# Designing a minibinder against flavoredoxin

The site on flavoredoxin examined here posed a problem of polar chemistry. It consisted mostly of loops rich in aspartate and asparagine, with exposed backbone and only a few aromatic or aliphatic side chains. Such groups are already well served by water, so a binder has to replace the hydrogen bonds it displaces while finding some nonpolar surface to cover.

Target sequence: MMQKKPWPLHDVRHWLEPGPVVLISSRWQGRNNIMTLGWHTILEFTPSLIGCMISAGNISFDMIRQSGECVINLPDASMVDIVAKIGNCDGDHIDKFAEFGLTAEKCEHVHASAIAECHGSFECRLYDDALVDNYNFFIFEVVAARVKPEPEWPQTLHYPGGGLFRTDGEVIDRRKLFTKVS

Starting binder, 92 residues: GMNAEEATEYFGEALQIVAEAPADDLEGLKEDMREFFTRVKEEFSGSAKVRFLVDMKLRELEQISTIERLKSYLTYQIKALYKVAMEVIAAQ

Structure prediction before any mutation:
Amino acid sequence: MMQKKPWPLHDVRHWLEPGPVVLISSRWQGRNNIMTLGWHTILEFTPSLIGCMISAGNISFDMIRQSGECVINLPDASMVDIVAKIGNCDGDHIDKFAEFGLTAEKCEHVHASAIAECHGSFECRLYDDALVDNYNFFIFEVVAARVKPEPEWPQTLHYPGGGLFRTDGEVIDRRKLFTKVS
Amino acid sequence: GMNAEEATEYFGEALQIVAEAPADDLEGLKEDMREFFTRVKEEFSGSAKVRFLVDMKLRELEQISTIERLKSYLTYQIKALYKVAMEVIAAQ
Repeated sequence: MMQKKPWPLHDVRHWLEPGPVVLISSRWQGRNNIMTLGWHTILEFTPSLIGCMISAGNISFDMIRQSGECVINLPDASMVDIVAKIGNCDGDHIDKFAEFGLTAEKCEHVHASAIAECHGSFECRLYDDALVDNYNFFIFEVVAARVKPEPEWPQTLHYPGGGLFRTDGEVIDRRKLFTKVS
Repeated sequence: GMNAEEATEYFGEALQIVAEAPADDLEGLKEDMREFFTRVKEEFSGSAKVRFLVDMKLRELEQISTIERLKSYLTYQIKALYKVAMEVIAAQ
């Protein structure tokens, strides 16, 4: 299996800003969980801040709120069946790594495991919980980022609802028009 | 609409129902909490924020499948909703 390499924290937006479905892994009091998440947004590049809406109906809500940490994992489109099954799994009592044949990968800065099969993994610490009570909205800081070097443009998954997924289209280069680029 | 004293009493009663709920009666606790959340929505119907939060909690309630998880969820969420209700009351 291809190993992930360090990725610049200020450029985590490269992978997440297009809005792909991600897998959130967490660990609390000896229990692991994985949940599917489509509702996330970039808040800042430096520090690298990501907002995530995590339903309180999912056990990950309590696990993340209490541990203060999680891993955001980016699956590629070959993982579509696993992504769908995790998102529709009623069993809060199962080990999702074992159930779906996923390989737990040790992280540098958090106790939660990364998912080795995913194209990228972003270790997160809870940065601001002020909006959790009112909106289930967690603000995380990415403290380590690792991404597989190939393919440069993995096909990712986008969920518009209704049991359907879309993948990515062509990369369109318009860098010549960005004369005020930040 | 509830005043501060009425809200404190009603939310307190809800927390007591959660604490006393029988370990083998998940659906009974859910029904009690549907009634509680619906009443809060009615009493605070002038607040779009309270209506939104109640609707969210009603959906989340249905996703929880064990009594232990449900009690933990409710203890946290009833207290969180109480704080918002008190903010609404104070703004009147």

All structures and changes in binding described here were computed, not measured.

The binder began with two helices and their connecting loop against the target. On helix 3, Lys49, Phe52 and Leu53 met target Asn134 and Tyr135, while Glu60 and Gln63 reached the target loop around Ala56. Ile64 followed in the connecting loop, and helix 4 contributed Arg69, Tyr73, Tyr76 and Ala80. In each round, a script made substitutions in the best design so far, called the reference, and the variant was compared with it.

## Round 1: A80V

Replacing Ala80 on helix 4 with valine made predicted binding stronger. Both side chains rested against target Asp133, so the partner did not change. Valine's two extra carbons may have filled the space beside that aspartate more snugly. The variant became the reference.

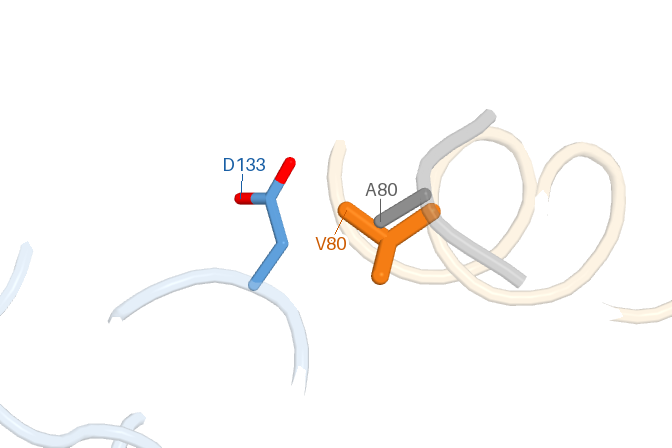
A80V beside target Asp133, with the old side chain gray, the new one orange and the target's residues blue. Here and below, any dashes link polar atoms that lie close in one sampled model; the discussion ignores those that don't recur across predictions.

## Round 2: K49T, Y73I and Y76D

With K49T on helix 3 and Y73I and Y76D on helix 4, predicted binding was far weaker. The variant could not be placed reliably on the target. In the reference, Lys49 touched target Asn134, Tyr73 covered Ala56, and Tyr76 lay against target Arg65 while hydrogen-bonding to Asp133. An aspartate at 76 might have repelled Asp133, but the three effects could not be separated. The reference was kept.

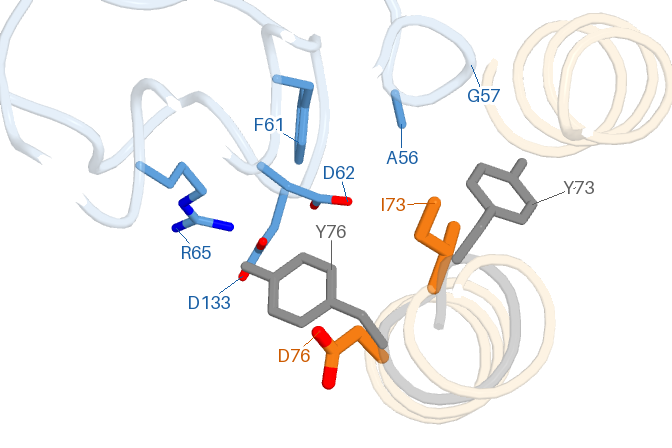
Y73I and Y76D with nearby target residues, including Ala56, Phe61, Arg65 and Asp133.

## Round 3: L53D, T66D and R69A

Combining L53D on helix 3, T66D in the loop and R69A on helix 4 greatly weakened predicted binding. No dependable bound arrangement emerged. Leu53 had touched target Asn134, and Thr66 had hydrogen-bonded to Asp92. Arg69 had bonded to the target backbone from Ala56 to Asn58, contacted Ile59 and Asp92, and formed a salt bridge with Asp62. Removing a positive charge and adding two negative ones plausibly suited this acidic surface poorly. None was carried forward.

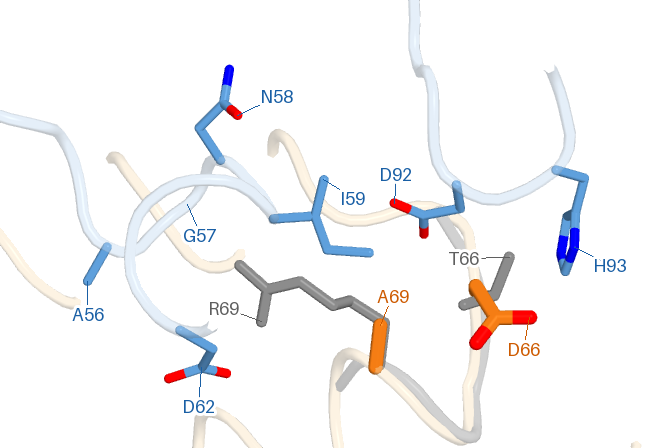
R69A and T66D, laid onto the reference's pose, near target Ala56, Asn58, Asp62 and Asp92.

## Round 4: L53H, Y73I and Y76Q

The set L53H, Y73I and Y76Q gave much weaker predicted binding. His53 still touched target Asn134, but Ile73 met Phe61 where the tyrosine had met Ala56. Gln76 kept a hydrogen bond to Asp133 while giving up target Arg65. The binder's loop also lost the contacts of Ile64 with Gly57, Ser65 with Asp90 and Thr66 with Asp92. The substitutions together may have shifted how the binder sat, and all were discarded.

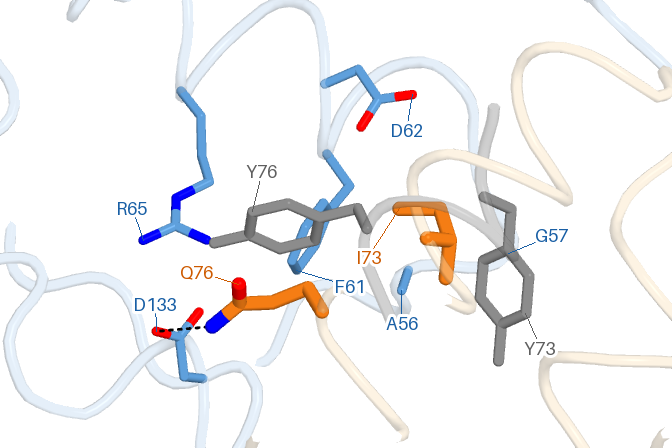
Y76Q and Y73I among target Ala56, Phe61, Arg65 and Asp133.

## Round 5: E60D

Shortening Glu60 on helix 3 to aspartate left predicted binding far weaker. Glutamate had hydrogen-bonded to the backbone of target Ala56 and to Asn136, linking two target loops. Aspartate still lay against Ala56 and Gly57 but bonded to Ser55 instead. Binder Tyr76 gained a hydrogen bond to target Arg65, while Gln63 lost its contact with Gly57 and Thr66 its bond to Asp92. Since the charge was unchanged, reach seemed to matter. Glu60 stayed.

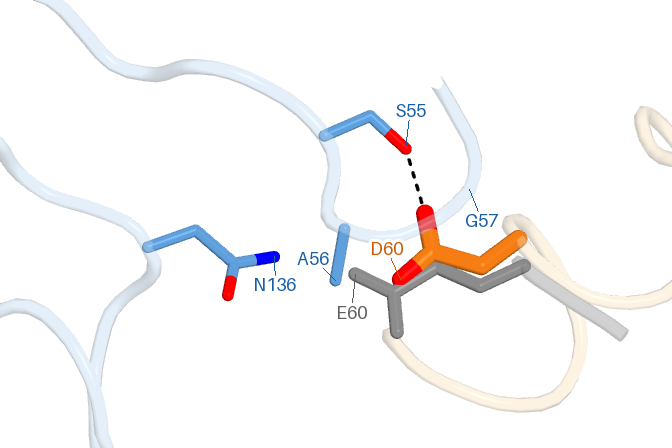
E60D near target Ser55, Ala56, Gly57 and Asn136.

## Round 6: V88A

After V88A, toward the end of helix 4, predicted binding was essentially unchanged. Neither valine nor alanine made lasting contact with the target, so trimming the side chain took nothing evident from the interface. The reference remained as it was.

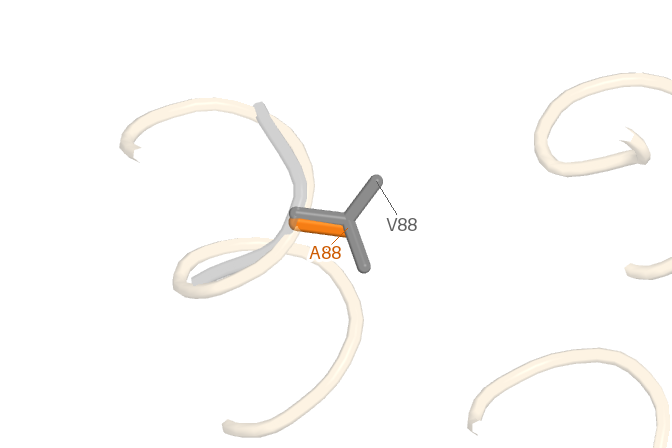
V88A, with no target residue close enough to be drawn.

## Round 7: E60R

Arginine in place of Glu60 made predicted binding much weaker. The variant's position on the target was uncertain, so its contacts could not be read. Arginine is longer, oppositely charged and a hydrogen-bond donor, and it probably could not reproduce the carboxylate's bonds to target Ala56 and Asn136. It was not adopted.

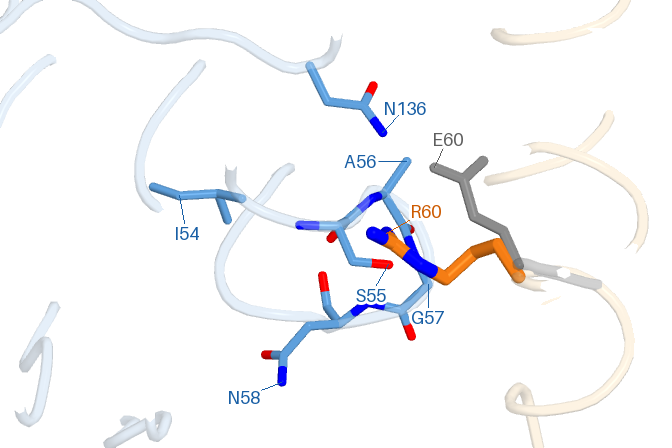
E60R, laid onto the reference's pose, beside target Ser55, Ala56, Gly57 and Asn136.

## Round 8: Q63E

Exchanging Gln63 on helix 3 for glutamate left predicted binding about the same. Both residues hydrogen-bonded to target Ser55 and lay against Gly57. They are similar in shape and both can accept a bond from a serine hydroxyl, which may explain why the added charge was tolerated. The reference retained glutamine.

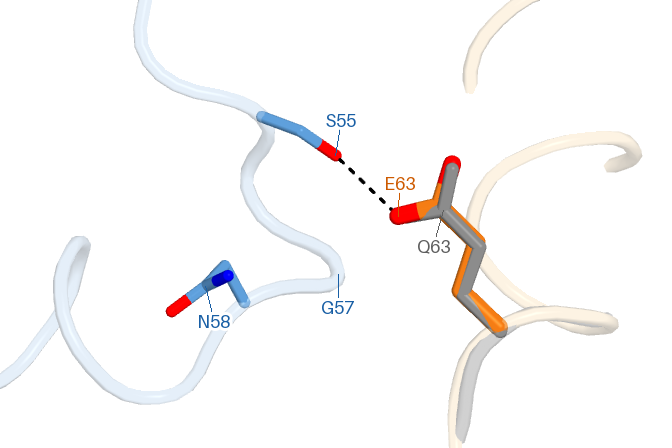
Q63E next to target Ser55, Gly57 and Asn58.

## Round 9: L53R, E60I and S65Q

Predicted binding became far weaker when L53R and E60I on helix 3 were joined by S65Q in the loop. The modelling found no trustworthy placement. Isoleucine could not make Glu60's hydrogen bonds to target Ala56 and Asn136, although disturbing Leu53's contact with Asn134 or Ser65's bond to Asp90 could also have contributed. The reference stood.

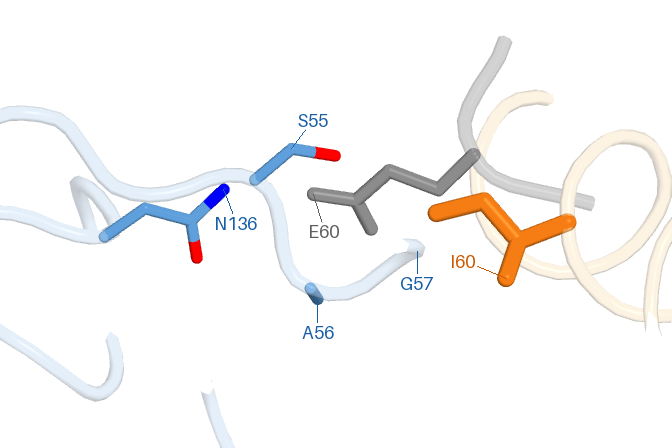
E60I facing target Ser55, Ala56, Gly57 and Asn136.

## Round 10: I64Y

Tyrosine at loop position 64 made predicted binding far weaker. Ile64 had sat against target Gly57, whereas the variant had no well-defined place on the target. Glycine has no side chain and lets a partner come close to its backbone, so a compact nonpolar group may have fitted where a long aromatic one did not. Isoleucine was kept.

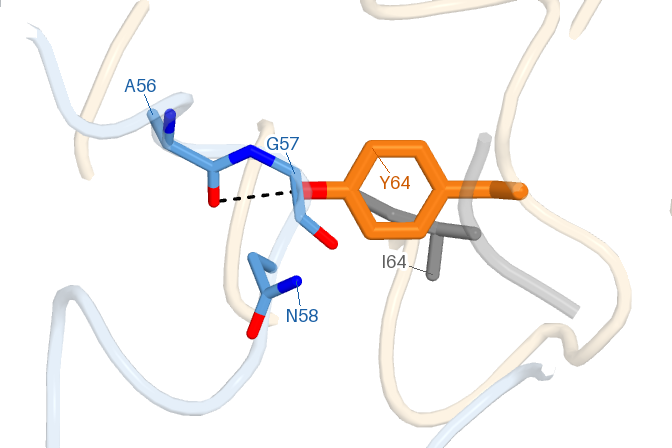
I64Y beside target Ala56, Gly57 and Asn58.

## Round 11: M56R, V84A and V88A

With M56R on helix 3 and V84A and V88A on helix 4, predicted binding was stronger. Met56 had rested against target Tyr135, and Arg56 instead hydrogen-bonded to that residue's backbone, a natural role for a long donor side chain. Val84 had only grazed Asn134, and neither new alanine made persistent contact.

V88A alone had made little difference, which pointed to the other two substitutions. The new bond was a plausible explanation, but M56R was not separated from V84A. All three entered the new reference.

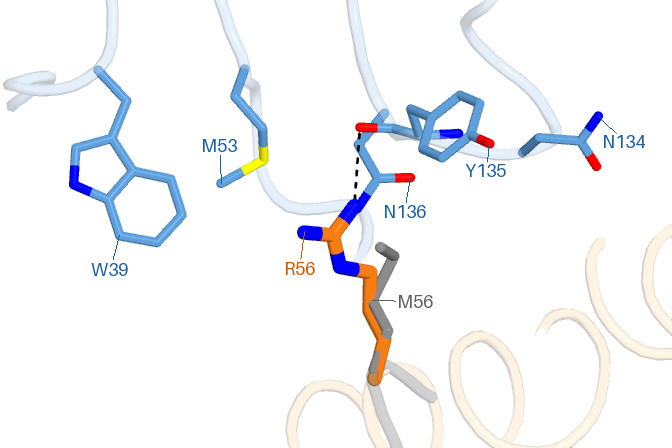
M56R near target Trp39, Met53, Asn134, Tyr135 and Asn136.

## Round 12: E60L

Changing Glu60 to leucine produced far weaker predicted binding. The variant could not be positioned with any certainty. Leucine offered carbon surface but no way to hydrogen-bond to target Ala56 or Asn136. Taken with the other variants here, this suggested that the position needed both a carboxylate and glutamate's length. The reference kept Glu60.

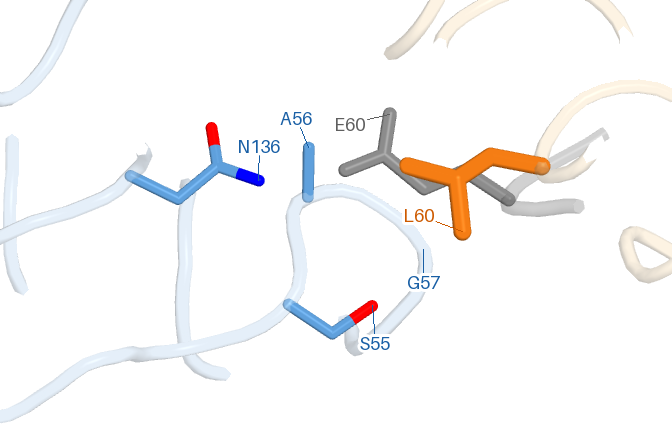
E60L alongside target Ser55, Ala56, Gly57 and Asn136.

## Round 13: I64K

Lysine in place of Ile64 greatly weakened predicted binding. It maintained contact with target Gly57, added a hydrogen bond to the Ala56 backbone and formed a salt bridge with Asp62. Binder Tyr76 meanwhile gained a bond to target Arg65 and lost contact with Phe61.

These contacts did not explain so large a decline. Stripping water from the lysine may have been costly, or the loop may have depended on isoleucine's compact shape, which tyrosine also lacked. The substitution was dropped.

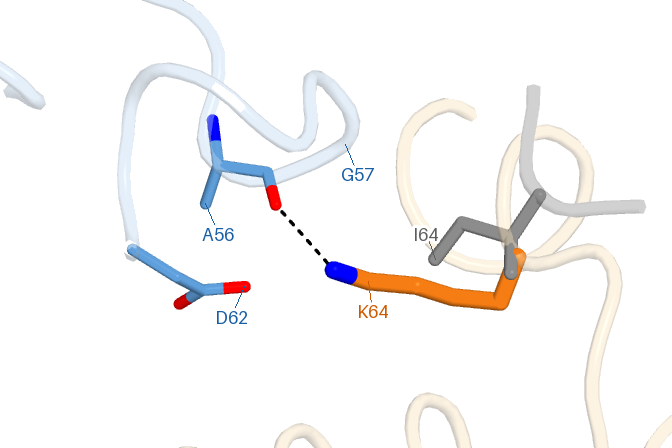
I64K with target Ala56, Gly57 and Asp62.

## Round 14: R56F

When binder Arg56 became phenylalanine, predicted binding was much weaker. The ring lay against target Met53, Tyr135 and Asn136 but could not keep the hydrogen bond to the Tyr135 backbone. Methionine had lacked that bond too, so the results were consistent with this spot favoring a polar donor over nonpolar contact. Arg56 remained.

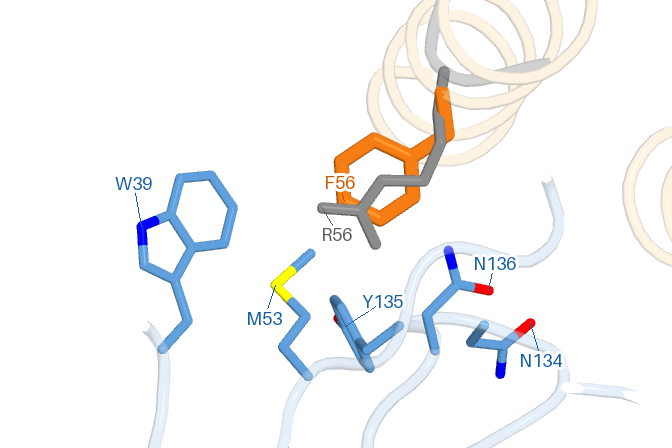
R56F among target Trp39, Met53, Tyr135 and Asn136.

## Round 15: R56F, S65T and R69E

Together, R56F, S65T in the loop and R69E on helix 4 gave far weaker predicted binding. No reliable complex was obtained. Besides removing the donor for target Tyr135, the set altered the serine that bonded to Asp90 and reversed the charge facing Asp62 and Asp92. Repulsion was plausible, but R56F alone had already caused a large loss, leaving the other two substitutions' share unknown. The reference was unchanged.

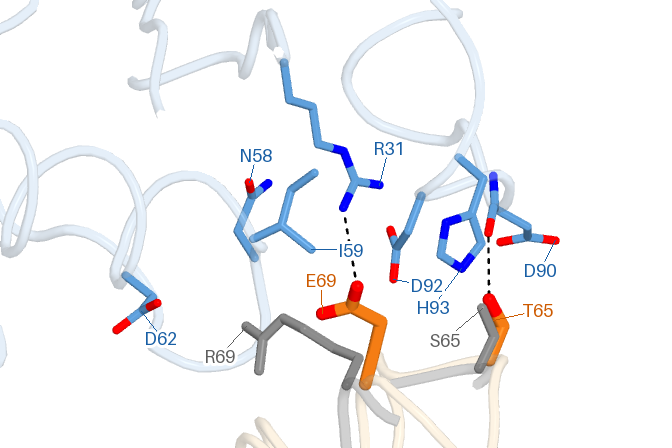
R69E and S65T near target Asn58, Asp62, Asp90 and Asp92.

## Round 16: V80H

Histidine at position 80 on helix 4 made predicted binding weaker. Like valine, it touched target Asp133, and it also reached Asn134 and hydrogen-bonded to it. However, binder Lys49 lost contact with Asn134, and Tyr76 left Phe61 while gaining a bond to target Arg65. The ring may have displaced its neighbors, suggesting room for more than alanine but less than histidine. Val80 was retained.

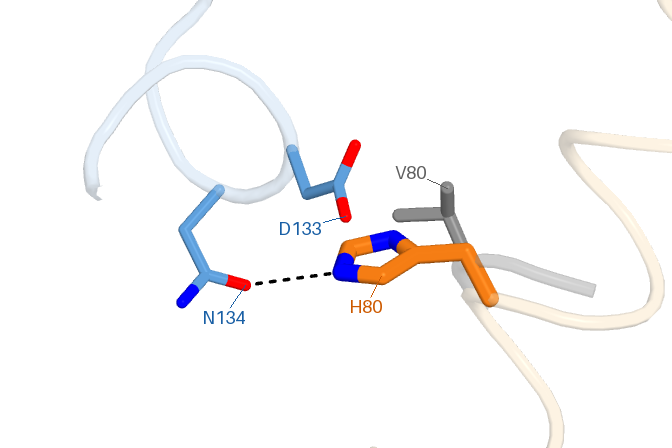
V80H beside target Asp133 and Asn134.

## Round 17: Q63E

Q63E, now made in the reference carrying Arg56, again had little effect on predicted binding. Glutamate preserved glutamine's hydrogen bond to target Ser55 and its contact with Gly57, so the two appeared interchangeable in both backgrounds. Gln63 stayed.

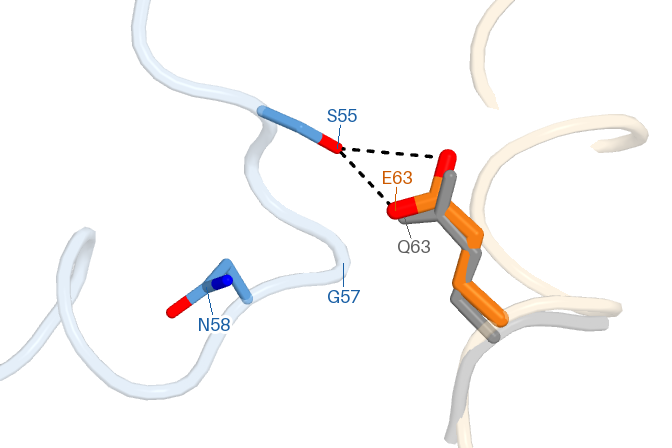
Q63E with target Ser55, Gly57 and Asn58.

## The resulting design

The best design was the reference from round 11, carrying M56R, A80V, V84A and V88A. Its predicted binding was far stronger than that of the starting binder, and its interface was modelled with confidence.

Final sequence: GMNAEEATEYFGEALQIVAEAPADDLEGLKEDMREFFTRVKEEFSGSAKVRFLVDRKLRELEQISTIERLKSYLTYQIKVLYKAAMEAIAAQ

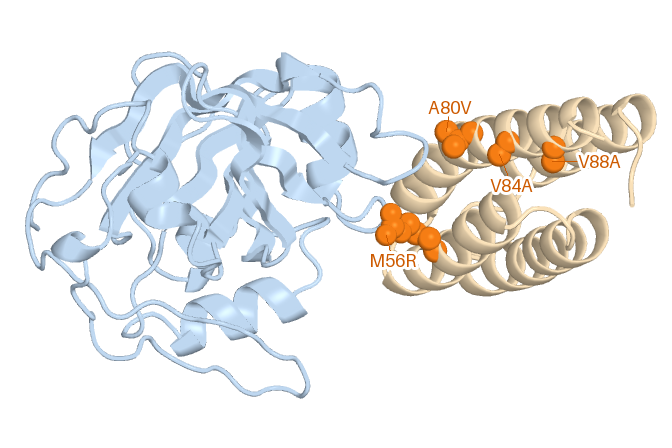
The whole final complex, with the target pale blue, the binder pale orange and the side chains that differ from the start as orange spheres.

## What this target wants from a binder

The predictions favored well-placed hydrogen bonds to the target's loops, flanked by compact nonpolar side chains. Single substitutions gave the clearest evidence. They favored glutamate at binder position 60, spanning target Ala56 and Asn136, and isoleucine at 64, against Gly57. At 56 they favored arginine, bonded to the Tyr135 backbone, over phenylalanine, and at 80 they favored valine beside Asp133. Position 63 accepted glutamine or glutamate, and 88 accepted valine or alanine.

The modelled interface also rested on binder Arg69, which engaged the target backbone and Asp62, on the rings of Tyr73 and Tyr76, and on Ser65 bonding to Asp90. Lys49 and Leu53 covered target Asn134. These were changed only in groups, so the case for keeping each was less direct, and Phe52, against Tyr135, was never varied.

The predictions argued against shortening Glu60 or removing its carboxylate, and against tyrosine or lysine at 64, phenylalanine at 56 and histidine at 80. More tentatively, they disfavored new negative charges facing the target's aspartates. Extra contacts alone were a poor guide, since several variants gained them while predicted binding weakened.